Mutating a minibinder against a PadR family regulator

The target is a DNA-binding PadR family transcriptional regulator.

Target sequence: MISMKKTPPYRQQEPLDSDKPRPAAMGGKEHCLGGRKHRRERMFDSADIRLLIMHFLAQGPAHGYELIKAIQELSKGEYTPSASIVYPNLTFLEEQGMASPVYDGAGKKQYRLTEEGQSLLDVQRGNLNGIIDRLYSMAILSNNRSIPEMQRAINNIRTALNLRLAKGKISQQALYNIIDALDNAAKEIERS

Starting minibinder: SSESRKERIKRAFRREMREGKREMKELVREARAAGKKIDEKKMERRFDEMADYPEKELDELLAQ

Predicted complex (target, then binder):
């Protein structure tokens, strides 16, 4: 029996009853240009999760919780899917014949990828690679935003903007000057 | 609170599994709209079986 390389860590983010708000990379606001703000906001949809599940099952039989840990480790800890999305998608894969039960030495249910599941994974290899690239990009972004000089610069702009806007009614000329400064900074950042 | 750590973990897990059943119903709706045959009761039984963890494994799963 081929087991997962190691027991994946459980998804730690987003316990629904946490006292603390989840840290948001964007300061707790939705800033998706292009109108991607919908009723649900998820980093990966169910189709993405199913591909990740099949990817790990192709490496060997796994319990449902091991799949959560494997995805977390693949993202270097930046993304931990909830059991509330992984488990229903795993049962969906079983219902569709893409995964099949097998029992470990303690009688606990594991899943293996079926031949049909492997075929679907192979057809979807390009989409899977894109998902893996997105997971790696999350880790890179998180690391770069954690650089202290980067954090200081971002906070300086945030503070300057907030202090200016709090002074009172803003003139039309001051407004345009602020907008021009922000637009120019964005252009310079894009050319870095 | 006088609630034990184990009871807090169990309550959080049950809430997460309730959310999981809602997600499963979304998957069923999407699949049926795509013309797939789905036995929803069978899926629900499979989900419930998967969610039945031993207490120790549940502690590891939630305690990170």
């Amino acid at each position: 029996m081929i087991s997962m390389k190691k027991t994946p860590p459980y998804r730690q983010q987003e316990p629904l009853d946490s006292d603390k708000p989840r840290p948001a990379a964007m300061g707790g606001k939705e800033h998706c240009l292009g109108g991607r703000k919908h009723r649900r906001e998820r980093m990966f949809d169910s189709a993405d999760i199913r591909l990740l599940i099949m990817h790990f099952l192709a490496q060997g039989p796994a319990h449902g919780y091991e799949l959560i840990k494997a995805i977390q480790e693949l993202s270097k800890g930046e993304y931990t899917p909830s059991a509330s999305i992984v488990y229903p998608n795993l049962t969906f894969l079983e219902e569709q014949g893409m995964a099949s039960p097998v029992y470990d030495g303690a009688g606990k249910k594991q899943y293996r990828l079926t031949e049909e599941g492997q075929s679907l994974l192979d057809v979807q290899r390009g989409n899977l690679n894109g998902i893996i690239d997105r997971l790696y990009s999350m880790a890179i972004l998180s690391n770069n935003r954690s650089i202290p000089e980067m954090q200081r610069a971002i906070n300086n702009i945030r503070t300057a903007l907030n202090l200016r806007l709090a002074k009172g009614k803003i003139s039309q000329q001051a407004l345009y000057n602020i907008i021009d400064a922000l637009d120019n900074a964005a252009k310079e950042i894009e050319r870095s | 609170s006088s609630e034990s750590r184990k009871e807090r973990i169990k309550r959080a897990f049950r809430r997460e599994m309730r959310e999981g059943k809602r997600e499963m119903k979304e998957l069923v709706r999407e699949a049926r709209a795509a013309g797939k045959k789905i036995d929803e009761k069978k899926m629900e039984r499979r989900f419930d079986e998967m969610a039945d963890y031993p207490e120790k494994e549940l502690d590891e799963l939630l305690a990170q």

Every structure and binding effect described here is predicted by computation rather than measured in a laboratory.

We begin with M50E. Met50, on the binder's second helix, rests against the target's Tyr87, Leu90 and Tyr111. The mutant is superior by the score and becomes the working design. Glutamate gives up Leu90, but keeps both tyrosines and hydrogen-bonds to Tyr111, which probably explains some of the gain. The pose also shifts: binder Phe13 gains target Tyr65 and Ala83, while binder Glu49 loses its salt bridge to target Lys109.

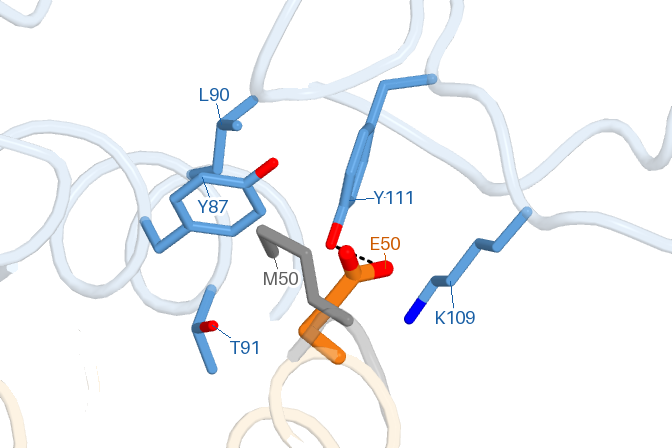
M50E, with the old side chain in gray, the new one in orange, and target residues including Tyr87, Leu90 and Tyr111 in blue. Here and below, any dashes link polar atoms that lie close in one sampled model; the text follows the consensus of the predictions, so the two can differ.

On the same helix we try M43L, where the methionine lies across the target's Thr91, Phe92 and Glu95. This is predicted to destabilize the complex severely, and no reliable binding pose emerges. Both residues are hydrophobic, so the trouble may be shape: branched leucine might not fit where a slender, flexible methionine does.

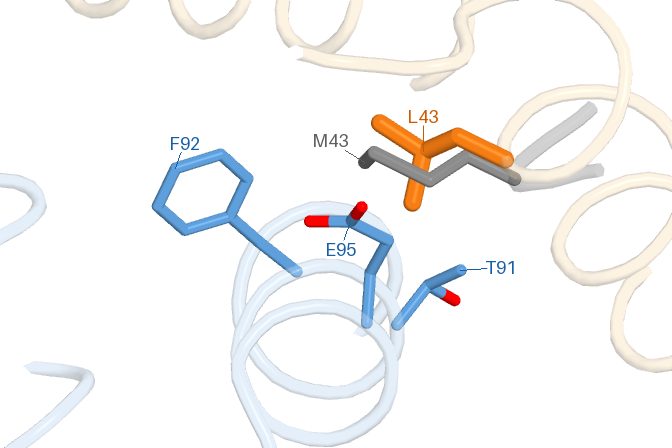
M43L beside target Thr91, Phe92 and Glu95.

Now G20A, in the binder's first helix, where glycine just grazes the target's Ser84 and Pro88. By the score, the mutant is far inferior, and it cannot be placed on the target with confidence. Alanine normally suits a helix, but here there may be no room for even a methyl group.

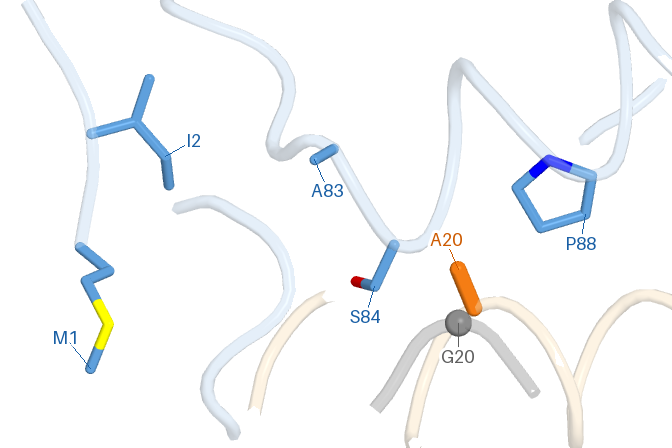
G20A with nearby target residues, including Ala83, Ser84 and Pro88.

L61A shortens a third-helix leucine that touches the target's Tyr65. The score is essentially unchanged, so we keep leucine. Alanine makes no lasting contact, and the binder's Phe13 and Leu62 also leave Tyr65, while its Glu57 moves against that ring. This patch seems to tolerate different arrangements.

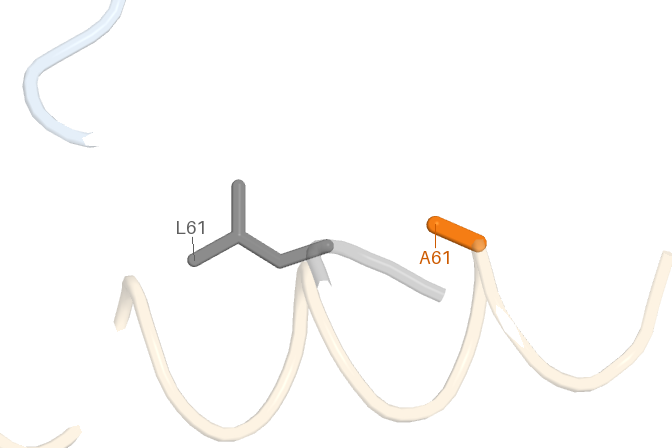
L61A, with the old binder overlaid on the new pose and no target residue near enough to draw.

Next comes E16F. The binder's Glu16 sits against target Ser82, Ala83 and Ser84, and hydrogen-bonds to the Ala83 backbone. The mutant comes out about level, and the working design stands. In a shifted pose, phenylalanine contacts target Ala83, Ser84 and Tyr87. Binder Phe13 loses its contacts, but binder Glu19 and Glu23 form hydrogen bonds to target Ser84 and Asn89, respectively. Gains and losses plausibly cancel.

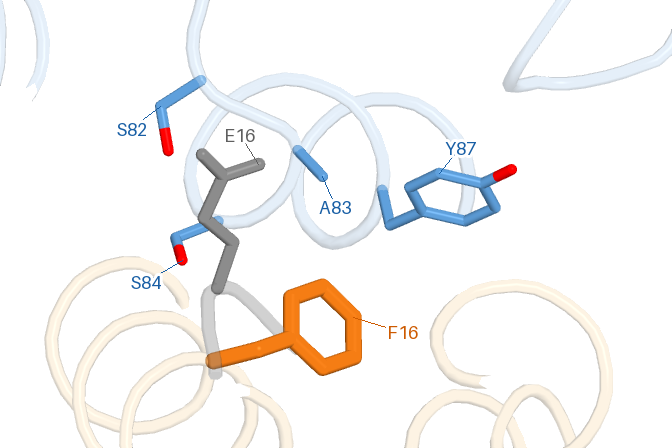
E16F among target Ser82, Ala83, Ser84 and Tyr87.

With I9L we alter a first-helix isoleucine that only brushes the target's Tyr65. The prediction is a less stable complex. Leucine finds no steady partner, the pose moves, and the binder's Phe13 and Glu16 both shed contacts. The cost may come from that repositioning.

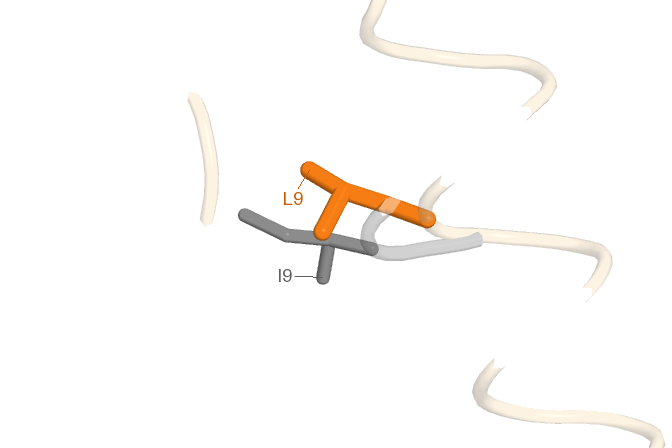
I9L, with the old binder superimposed on the new pose and no target residue within drawing range.

F13Y adds a hydroxyl to the binder ring that nestles against target Tyr65, Ala83 and Tyr87. The result is far inferior by the score. Tyrosine holds none of those contacts, and although others appear, including binder Tyr53 against target Tyr65, they apparently cannot compensate. The site probably prefers a wholly nonpolar ring.

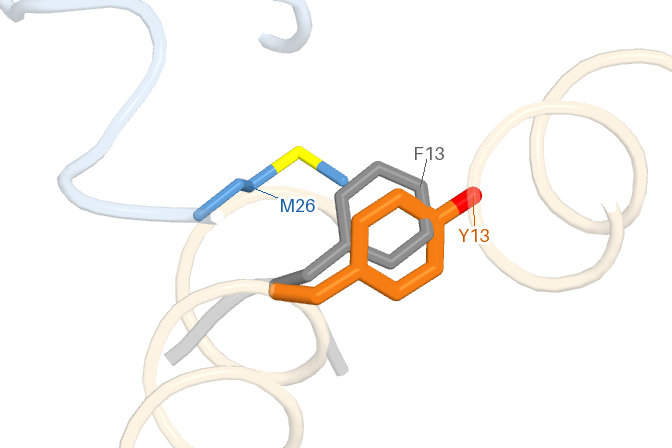
F13Y, with the old binder overlaid on the new pose and target Met26 shown.

Consider E23M. This first-helix glutamate forms a salt bridge with target Arg42 and leans on target Pro88. The mutation is predicted to destabilize the complex. Methionine retains Pro88 but cannot pair with a charge, and a shift in pose costs the binder's Phe13 and Glu16 some contacts. A polar tip seems useful here.

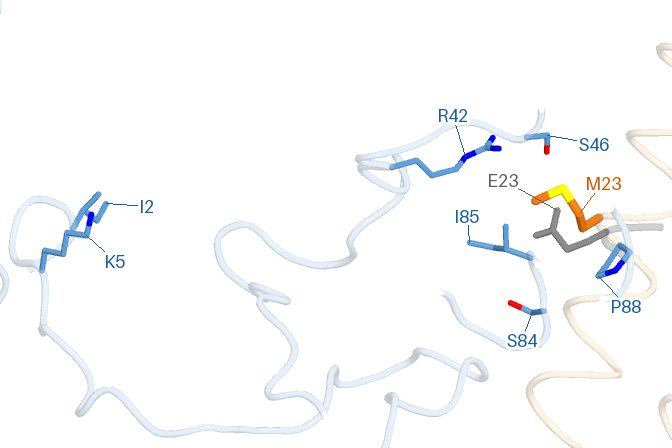
E23M with target residues including Arg42, Ser46 and Pro88.

Further along that helix, E30H replaces a glutamate with no consistent target contact. The score puts this mutant far below the working design. Histidine has no steady partner either, yet binder Phe13 loses target Tyr65 and Tyr87, and binder Glu16 loses target Ala83. The contacts do not explain how the effect travels so far.

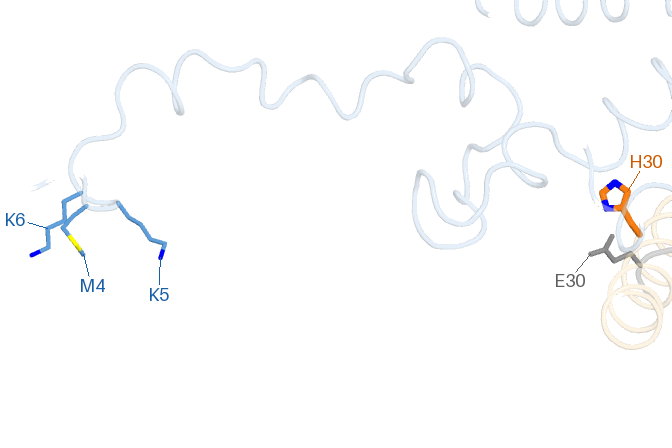
E30H near target Met4, Lys5 and Lys6.

R46E reverses a charge on the binder's second helix, where arginine makes salt bridges with the target's Glu94 and Glu95. A large destabilization is predicted, with no dependable pose. The likely reason is electrostatic: attraction to an acidic patch gives way to repulsion.

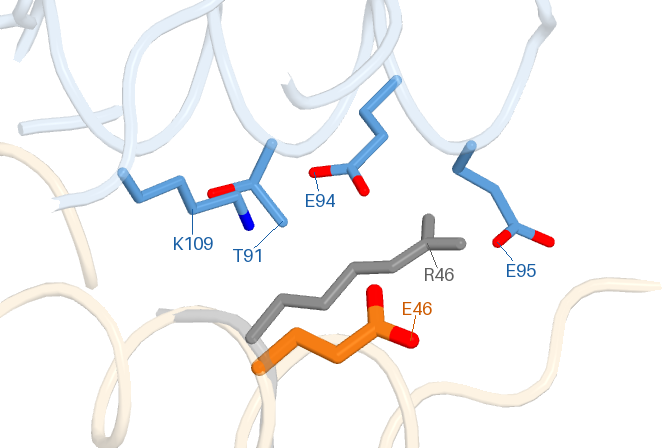
R46E, laid onto the earlier design's pose, with target Thr91, Glu94, Glu95 and Lys109.

We turn to R18F, at a first-helix arginine that has no regular partner on the target. The score hardly moves, and arginine stays. Phenylalanine does not engage the target either, though binder Ile38 picks up target Glu95. Position 18 appears to matter little to the interface.

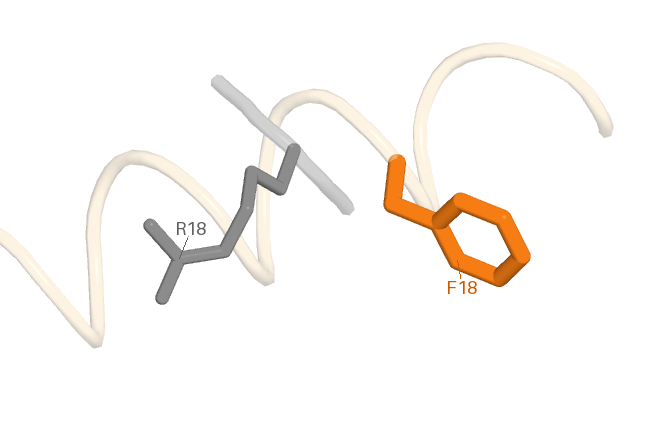
R18F, with no target residue close enough to show.

F47Y puts a hydroxyl on the second-helix ring that lies against the target's Tyr87 and Pro88. This mutation is predicted to stabilize the complex, and it joins M50E in the working design. Tyrosine keeps both contacts, while the salt bridge from binder Glu23 to target Arg42 disappears. There is evidently room for the hydroxyl, but the contacts do not reveal why it helps.

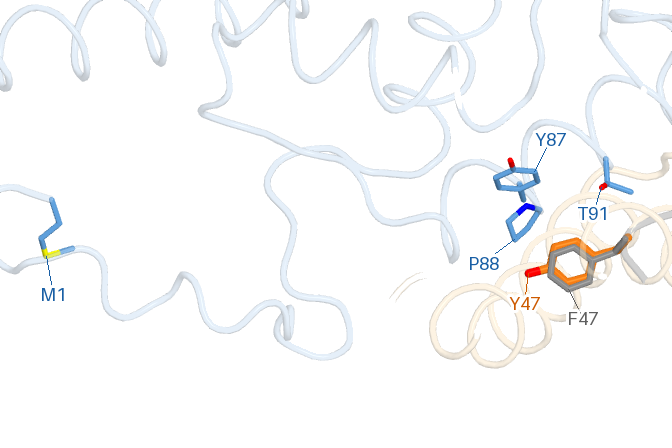
F47Y alongside target Met1, Tyr87, Pro88 and Thr91.

In this background we try F13K, at the binder phenylalanine that still touches target Tyr65, Ala83 and Tyr87. The mutant is inferior by the score. Lysine makes no lasting contact, the pose shifts, and binder Met17 loses target Tyr87, though a few contacts form elsewhere. As with tyrosine, a more polar residue seems a poor match for this surface.

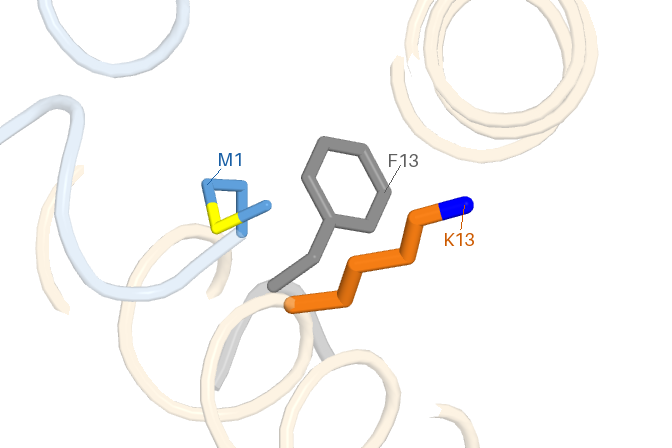
F13K, with the old binder overlaid on the new pose and target Met1 shown.

We revisit G20A, now with Tyr47 in the binder; the glycine still skims target Ser84 and Pro88. Again the complex is predicted to be strongly destabilized, and no trustworthy pose results. Seeing this in both backgrounds supports the inference that space is tight.

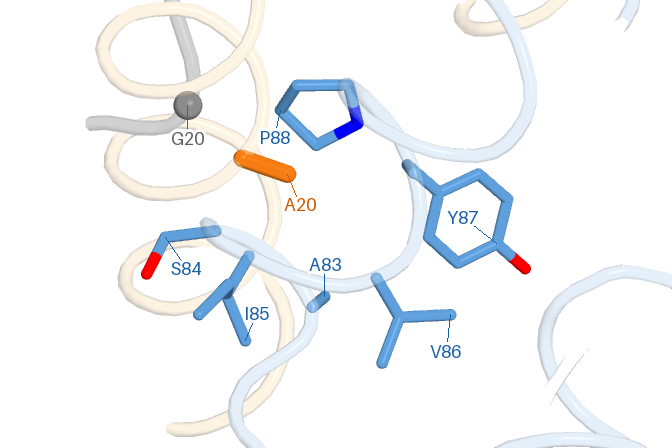
G20A, laid onto the earlier design's pose, with target residues Ala83 through Pro88.

K42R changes a second-helix lysine that barely reaches the target's Glu95. By the score it is a tie, so lysine remains. Arginine does form a salt bridge with Glu95, but this may add little when binder Arg46 already pairs with that residue.

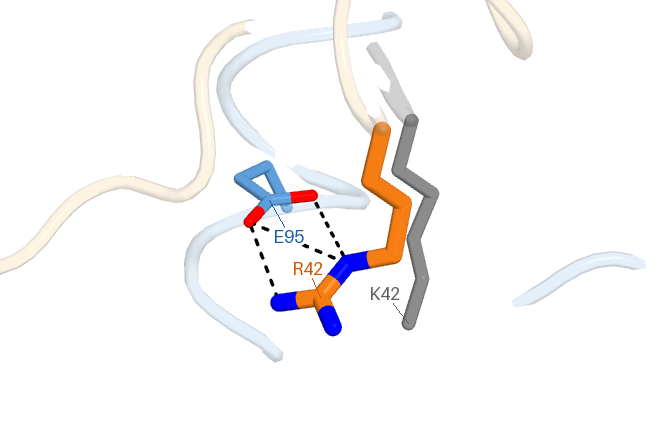
K42R next to target Glu95.

The best design overall carries F47Y+M50E. It is far superior to the start by the score, and its interface is predicted with confidence.

Final minibinder: SSESRKERIKRAFRREMREGKREMKELVREARAAGKKIDEKKMERRYDEEADYPEKELDELLAQ

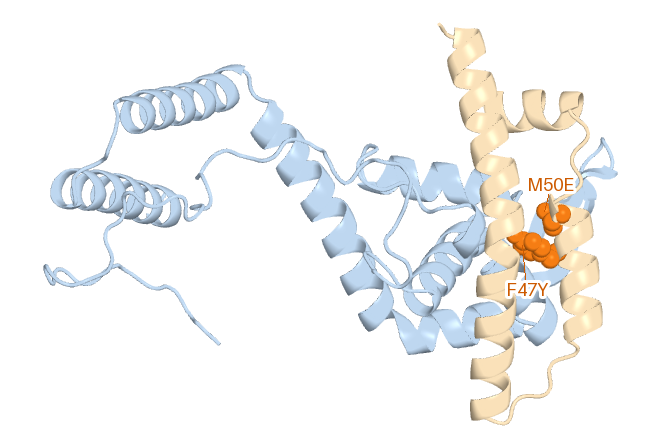
The final complex, with the target in pale blue, the binder in pale orange and the mutated side chains as orange spheres.

So what does this target want? The predictions favor a binder that covers the target helix bearing Tyr87, Pro88 and Phe92. On the binder, that means a nonpolar ring at 13, tyrosine at 47 and flexible methionine at 43, with glycine at 20 probably allowing a close approach. The binder's Met17, Leu27 and Ala31 also contact that helix, but were never varied.

Around this core, the predictions favor matched polar groups: binder Arg46 facing target Glu94 and Glu95, and binder Glu50 hydrogen-bonding to target Tyr111. Glutamate is also preferred at binder position 23, where it ends up hydrogen-bonded to target Ser46. Binder positions 16, 18, 42 and 61 tolerate the substitutions tried, without gain.

In the binder, the predictions argue against added bulk at 20, leucine at 43, a negative charge at 46 and polar groups at 13. They also favor keeping Ile9 and Glu30, a reminder that a residue with little direct contact is not necessarily free to change.